A protein surface built from β-strands and loops poses an awkward chemical problem for a helical binder. The site considered here, on a DUF1579 domain-containing protein from Flavobacteriales, mixes glutamates and glutamines with scattered nonpolar side chains. A binder must cover the nonpolar surface while replacing the hydrogen bonds that any buried polar group would otherwise make with water. All structures here are computed models of target and binder together, and all binding outcomes are predictions drawn from them.

The target sequence, which may be one domain of the protein, is: MLFALPAFGQSIQQEKMQELSFLIGNWEGVSKSYKQGVVEKQVPAFTQISYKLDQSIITLDLQSESLQLHTVFYFDEKTNSYSYNPFYKTGSGSYKAEFIEGKLIVSPSETKRFIFTSSPEGDFIEYGENLVDGVWVKYFEDVFNRVEE

The starting design, a 91-residue minibinder, is: SSERPMTMEDVYERIRRFERSIEQFKRTARAAEGRAMLEMALRYFERRFERFEEDVLEEAEESGLDLEEVRELLDELAEKVEAARAELLAQ

Here is the predicted structure of the unmutated complex.
């Protein structure tokens, strides 16, 4: 029986982070927030997402009127899952994430989640949901188009 | 890697790609719901354009291109960036 050949010089972190390659790029988009099912606000947003540390982690920088954010993504061997680590001007977090069927699902709590996915058109989409009375309810959606440099 | 020198045809292609991104940016910037948000978006895009200019000029110099000619093309592109700014601010 033949083993699948490992990529020589590639770690498990590098391998797992390559699954998130749809995020990599310079992006611009529109961030929409919802209140009671209605778009409450929409703003332009700009994000730069790149590999760091020899492709073993991803960093994301986001700028918008309503939010400035630096996030680190890495793969945690101990939990066999991704970790999403946002840094705000006023604080930080560390949340478990799983990549399932083309979606990176970040779980800040049992009642809140962020989903990163690609569209058929090659954009990337991030949306957030709160669990309200047993139903996941969207409270924001960012649609990002890749910027050519 | 393929380290062939950049040609003037390559400069034109990169400029055409950037021109398409101006139209993309205009669509994004129209989401701004006020002057302050629009100005933030414009500052971001103008910094991106400045970096683009620096990168093209640096690569052109390394490739032995006529920098005066490249600068003239970048100046023409800059006029389009300024026109986009003016259009958005008139909304």
């Amino acid at each position: 029986m033949l083993f699948a050949l490992p990529a020589f010089g590639q770690s498990i972190q590098q391998e797992k982070m390559q699954e998130l390659s749809f995020l990599i790029g310079n992006w611009e988009g529109v961030s929409k927030s919802y209140k009671q099912g209605v778009v409450e606000k929409q703003v332009p947003a700009f994000t730069q997402i790149s590999y760091k540390l020899d492709q073993s982690i991803i960093t994301l920088d986001l700028q918008s009127e309503s939010l400035q954010l630096h996030t680190v993504f890495y793969f945690d061997e101990k939990t066999n899952s991704y970790s999403y680590n946002p840094f705000y001007k006023t604080g930080s977090g560390s949340y478990k994430a799983e990549f399932i069927e083309g979606k990176l699902i970040v779980s800040p709590s049992e009642t809140k989640r962020f989903i990163f996915t690609s569209s058929p058109e090659g954009d990337f989409i991030e949306y957030g949901e709160n669990l309200v009375d047993g139903v996941w309810v969207k409270y924001f959606e960012d649609v990002f188009n890749r910027v050519e440099e | 890697s393929s380290e062939r020198p950049m040609t003037m045809e390559d400069v034109y292609e990169r400029i055409r790609r950037f021109e398409r991104s101006i139209e993309q940016f205009k669509r994004t910037a129209r989401a701004a719901e006020g002057r302050a948000m629009l100005e933030m978006a414009l500052r971001y895009f103008e910094r991106r354009f400045e970096r683009f200019e620096e990168d093209v000029l640096e690569e052109a110099e390394e490739s032995g291109l006529d920098l005066e000619e490249v600068r003239e093309l970048l100046d023409e592109l800059a006029e389009k960036v300024e026109a986009a700014r003016a259009e958005l601010l008139a909304q």

The binder meets the target through its first two helices and the loop between them. Each design introduces one or more swaps into the template, meaning the best binder so far, and is compared with it. Swaps always refer to binder residues.

## Design 1: S21R

For the S21R variant, the prediction is weaker binding. S21, on helix 1, only grazes target E28. An arginine might be expected to pair with that carboxylate, but the variant has no reliable placement on the target, so its contacts cannot explain the loss. Charge complementarity alone appears insufficient in this template, and the swap is dropped.

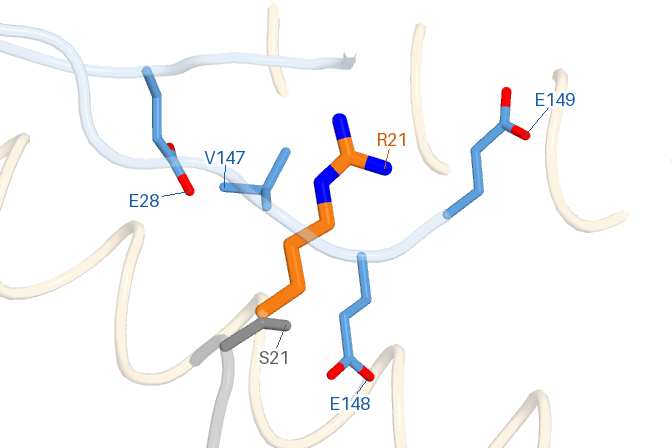
S21R beside target E28, V147, E148 and E149, with the old side chain gray, the new one orange and target residues blue. Dashes in these pictures mark polar contacts in a single prediction; the text counts only contacts that most of the models share.

## Design 2: F25K

F25K, compared with the template, produces looser predicted binding. F25 on helix 1 rests against target E28 and F46, and its backbone hydrogen-bonds to E28. The lysine variant docks without confidence. In this arrangement, a charged amine is probably a poor substitute for a nonpolar ring beside target F46, so phenylalanine stays.

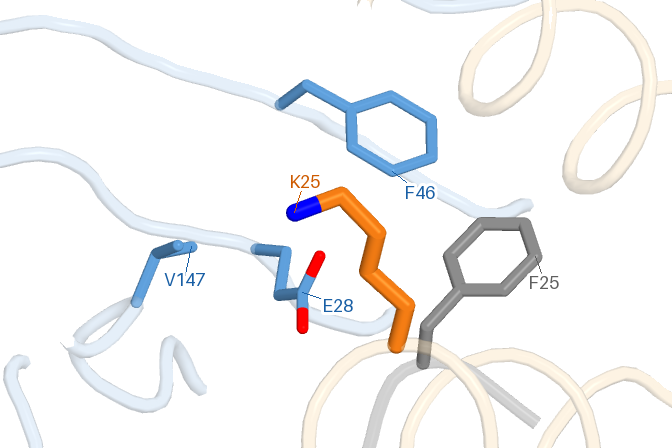
F25K with target E28, F46 and V147.

## Design 3: R14Y, R17Q and A31G

According to the model, R14Y, R17Q and A31G together likely diminish binding. All lie on helix 1, where R14 has no persistent partner, R17 brushes target E148 and A31 touches target V30. No dependable complex emerges. Removing positive charge near an acidic loop could be costly, as could exchanging a helix-favoring alanine for glycine, but the effects cannot be separated. None is kept.

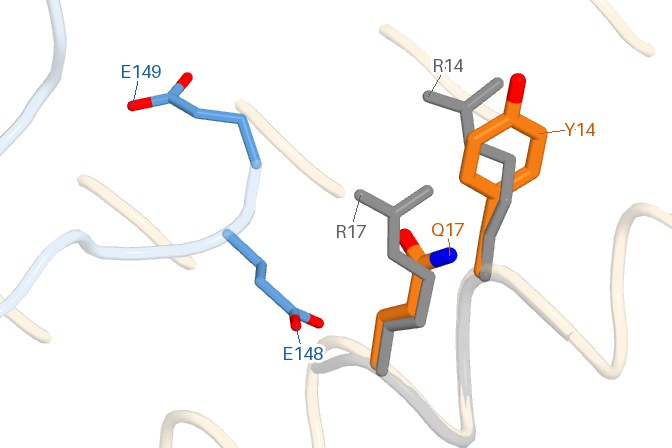
R14Y and R17Q, laid onto the earlier design's pose, near target E148 and E149.

## Design 4: Q24R

With Q24R, the expected result is poorer binding. Q24 on helix 1 lies against target E28 and hydrogen-bonds to the backbone of target N145 and R146. The variant's position is uncertain. Backbone hydrogen bonds demand precise reach, which the longer arginine may fail to match, and glutamine is retained.

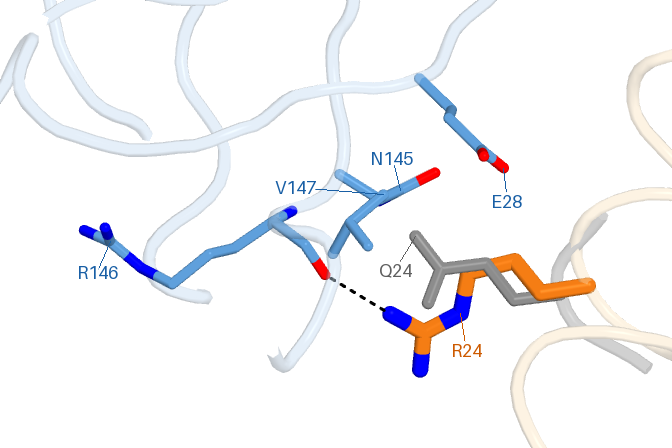
Q24R with target E28, N145, R146 and V147.

## Design 5: Y44R

Relative to the template, Y44R gives looser computed binding. Y44 on helix 2 packs against target F46, whereas the arginine variant finds no convincing pose. The target's ring plausibly prefers a broad aromatic neighbor to a flexible, charged one. Tyrosine remains.

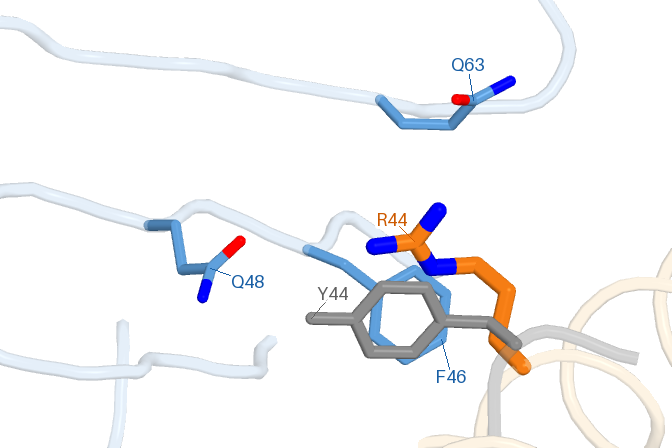
Y44R with target F46, Q48 and Q63.

## Design 6: A41L

The model suggests that A41L weakens binding. A41 on helix 2 also touches target F46, and with leucine there the complex cannot be modeled confidently. Both residues are nonpolar, which points to size as the difficulty: a methyl group may be all that fits. Alanine is kept.

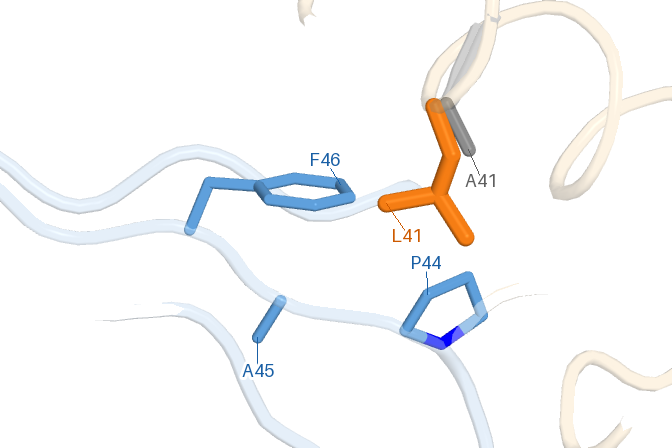
A41L, laid onto the earlier design's pose, with target P44, A45 and F46.

## Design 7: R20Q and F52D

For the variant carrying R20Q and F52D, the prediction is reduced binding. R20 on helix 1 forms a salt bridge with target E148, and F52 on helix 2 makes marginal contact with target E149. The new pose is unreliable. Both swaps make the binder more negative near this acidic loop, and aspartate might also disturb the binder's own packing, so neither can be singled out. Both are discarded.

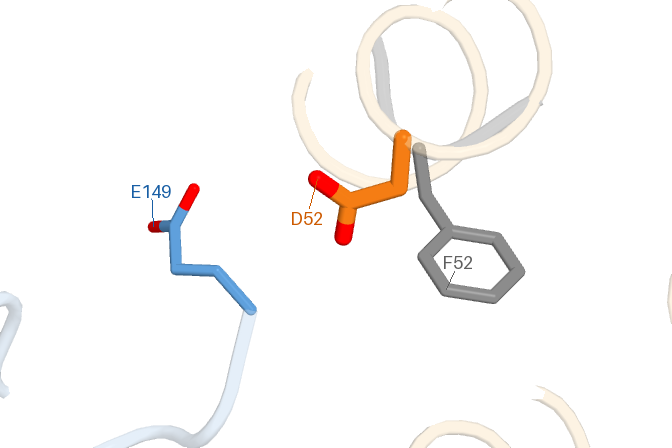
F52D, laid onto the earlier design's pose, near target E149.

## Design 8: E3G and Q91E

E3G and Q91E, set against the template, produce equivalent predicted binding. These positions lie at the two ends of the binder and have no lasting target contact before or after the swaps, which probably explains the indifference. The template is unchanged.

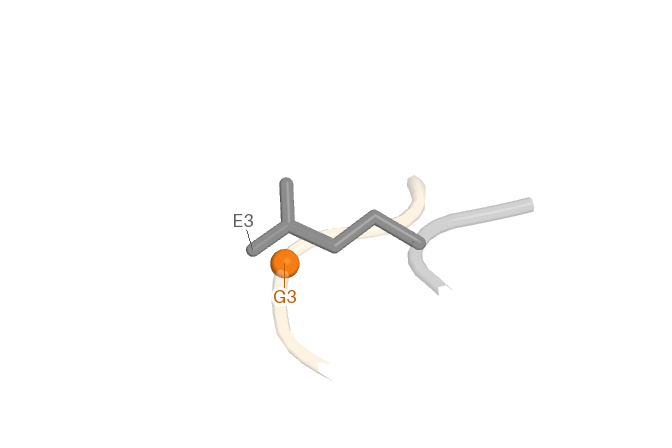
E3G, with no target residue close enough to be drawn.

## Design 9: E33Q and E76G

From the model, E33Q with E76G likely enhances binding by a large margin. E33, in the loop between helices 1 and 2, scarcely reaches target Q42. Q33 packs against that residue and hydrogen-bonds to its backbone, while binder A36 gains contact with target E65. Position 76, on helix 3, stays away from the target.

An amide can donate a hydrogen bond where a carboxylate cannot, making E33Q the more visible explanation, although the swaps are not tested separately. Both enter the template.

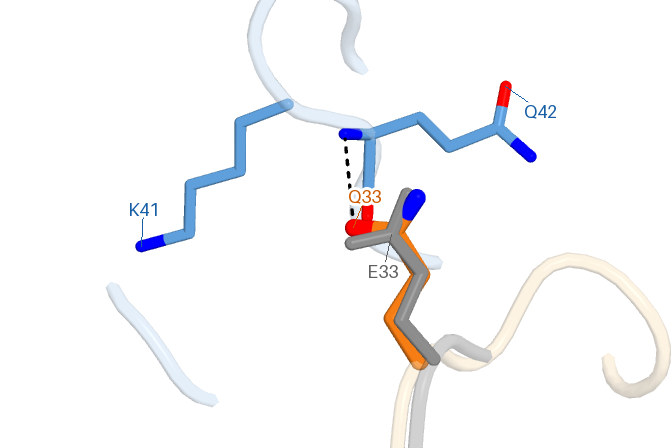
E33Q with target K41 and Q42.

## Design 10: Q33G and E82K

With Q33G and E82K, the expected result is much weaker binding. Glycine removes the side chain that engages target Q42, while E82 on helix 3 has no regular target contact to lose. No trustworthy pose remains. A looser loop with less grip is a reasonable interpretation, though the charge reversal may contribute. Neither swap is retained.

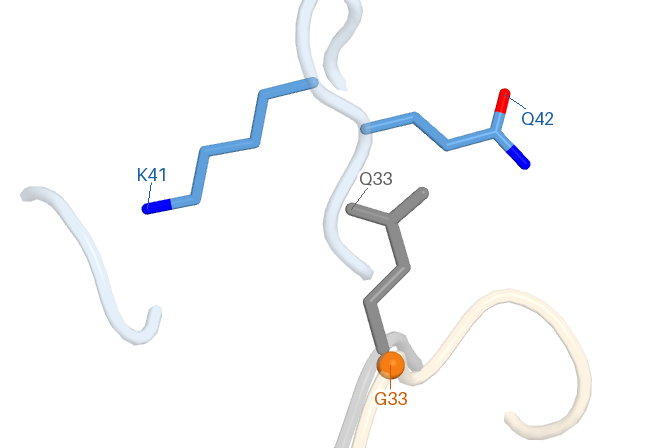
Q33G with target K41 and Q42.

## Design 11: R20E, F25L and A32V

Compared with the template, R20E, F25L and A32V yield about the same computed binding. The pose, however, is different. Position 20 loses its salt bridge to target E148, position 25 leaves target E28 and F46, and loop position 32 moves from target P44 to Q63. The tie thus seems to reflect an alternative way of docking, and says little about tolerance within the original interface. The template stands.

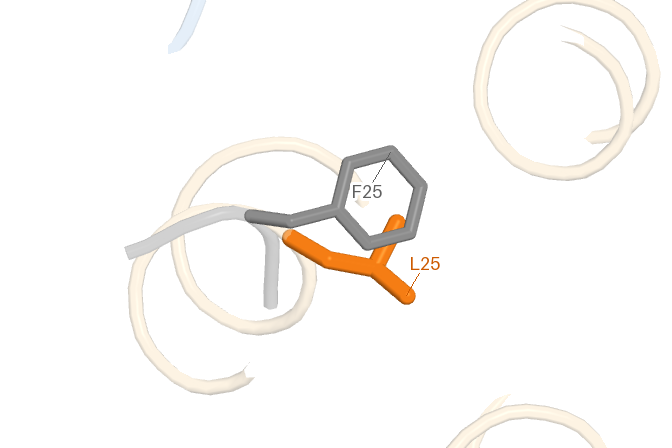
F25L, with the old binder laid onto the new pose and no target residue close enough to be drawn.

## Design 12: Q24N and A41F

The model indicates that Q24N with A41F sharply diminishes binding. In the template, Q24 touches target E28 and bonds to the backbone of target R146, and A41 meets target F46. The variant cannot be placed with confidence. Asparagine may be too short and phenylalanine too bulky, in keeping with earlier swaps at these positions, but their shares are unknown. Both are dropped.

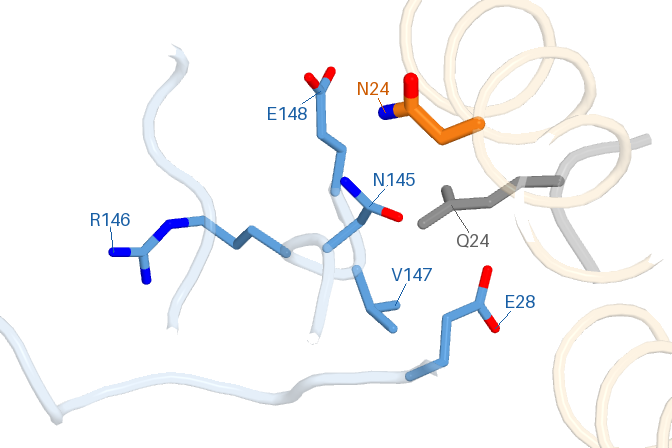
Q24N with target E28, N145, R146, V147 and E148.

## Design 13: M37A

For the M37A variant, the prediction is stronger binding. M37 on helix 2 contacts target V43, P44 and E65. Alanine keeps only the E65 contact, but binder A41 now reaches target P44. Removing the long side chain may let the helix settle more snugly against the strand, so a residue with several contacts can still be too large. M37A is carried forward.

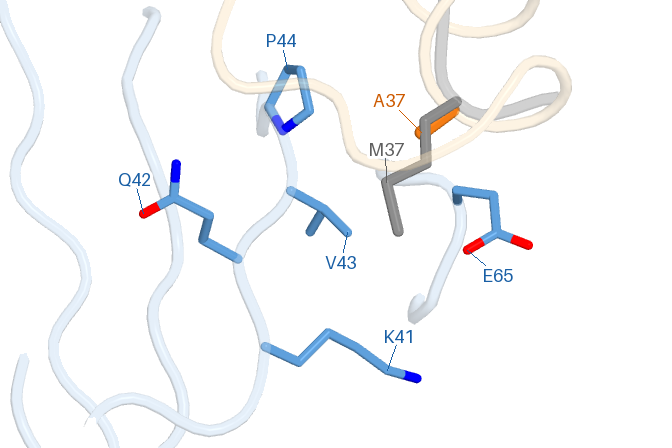
M37A with target K41, Q42, V43, P44 and E65.

## Design 14: R17H, A32F and F52W

R17H, A32F and F52W, relative to the template, produce far looser predicted binding. Beforehand, R17 touches target E149, A32 sits against target P44, and F52 has no stable target partner. Afterward, the docking is uncertain. Crowding at position 32 or loss of charge at 17 could be responsible, but no swap is isolated. The set is rejected.

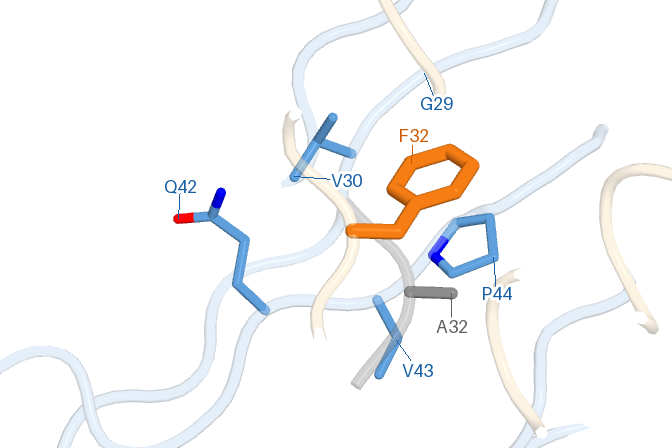
A32F with target G29, V30, Q42, V43 and P44.

## Design 15: A41M

According to the model, A41M likely reduces binding greatly. A41 now lies against both target P44 and F46, and methionine leaves the complex without a credible pose. That even a flexible side chain fares badly, as leucine does, strengthens the inference that space here is tight. Alanine stays.

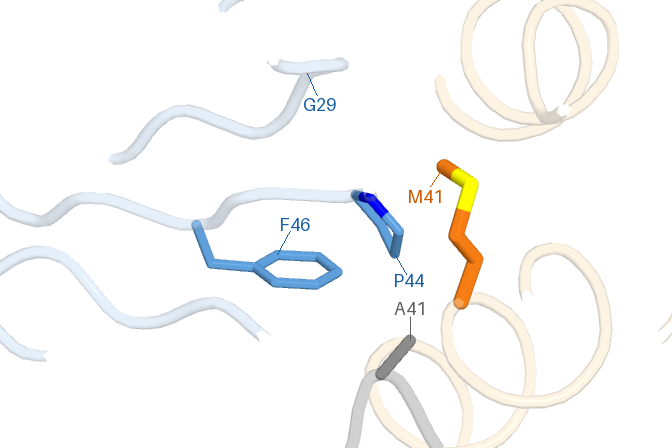
A41M with target G29, P44 and F46.

## Design 16: S21R, M40F and F52W

With S21R, M40F and F52W, the expected result is improved binding. S21 only skims target V147 and E148, whereas R21 packs on V147 and forms a salt bridge with target E28, a pairing that binder R48 loses. On helix 2, M40 contacts target F46, Q63 and S64, while F40 covers Q63, S64 and E65. W52 has no steady target contact.

Nearby, binder A37 shifts from target E65 to V43, Y44 gains target Q63, and Q33 adds a backbone-to-backbone hydrogen bond with target Q42. The flat ring of F40 may suit this stretch of target, though credit belongs to the set. Since S21R alone is unfavorable in the starting design, its effect may depend on context or be outweighed here. All three join the template.

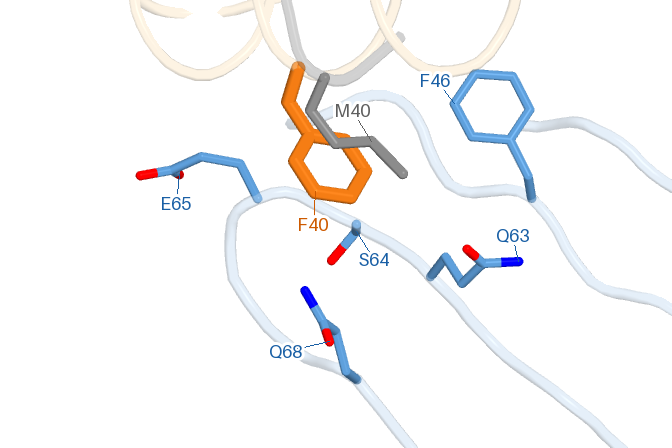
M40F with target F46, Q63, S64, E65 and Q68.

## Design 17: Y44N

Against the template, Y44N gives looser computed binding. Y44 spans target F46 and Q63, but asparagine touches only F46. New contacts, from binder Q24 to target V147 and a hydrogen bond from binder R48 to target Q63, apparently do not compensate. As with arginine, the result suggests that the aromatic surface matters, and tyrosine is kept.

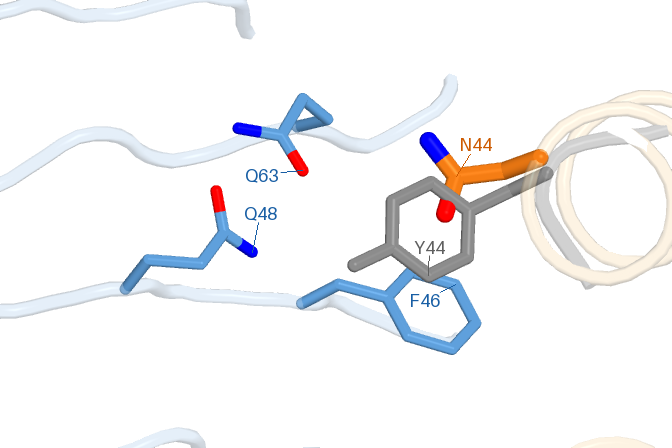
Y44N with target F46, Q48 and Q63.

## Design 18: R21S and Q33E

The model suggests that R21S with Q33E leaves binding about the same. S21 gives up target E28 and V147 and merely grazes E148, while binder R48 takes over both lost partners. E33 still packs on target Q42 but loses its hydrogen bonds, and binder A37 returns from target V43 to E65.

The two arginines therefore look like alternative partners for target E28. The tie also cautions against treating the hydrogen bonds of Q33 as essential in this background. The template is retained.

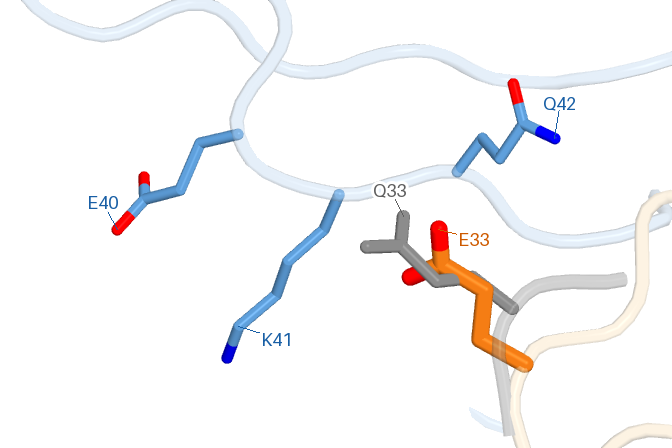
Q33E with target E40, K41 and Q42.

## The resulting interface

The best binder is design 16, which carries S21R, E33Q, M37A, M40F, F52W and E76G. It has a confidently modeled interface and is predicted to bind far better than the start.

Its sequence is: SSERPMTMEDVYERIRRFERRIEQFKRTARAAQGRAALEFALRYFERRFERWEEDVLEEAEESGLDLEEVRELLDGLAEKVEAARAELLAQ

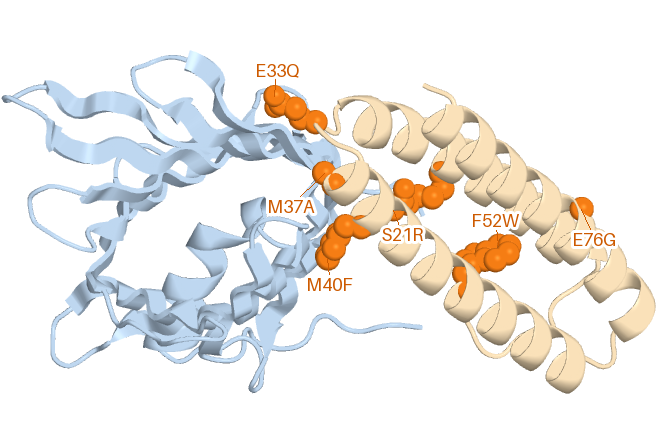
The whole final complex, with the target pale blue, the binder pale orange and side chains that differ from the start as orange spheres.

The predictions favor a close fit around target P44 and F46, with alanine at binder positions 37 and 41 and aromatic residues at 25 and 44. Phenylalanine at 40, against target Q63 to E65, accompanies an improvement but is never tested alone. Larger side chains at 41 and polar replacements at 44 are the clearest things to avoid, along with lysine at 25.

Around this center, the models favor glutamine at binder position 24, whose reach suits the target backbone near R146. They keep T28 bonded to target E28, R20 paired with target E148, and an arginine at either 21 or 48 to meet target E28, although these contacts are not individually shown to be necessary. In the loop, they keep A31 and A32 small and accept glutamine or, in the final background, glutamate against target Q42, while glycine at 33 is suspect. Overall, this target appears to want helices that lie close to its strands, with polar groups positioned to reach specific partners.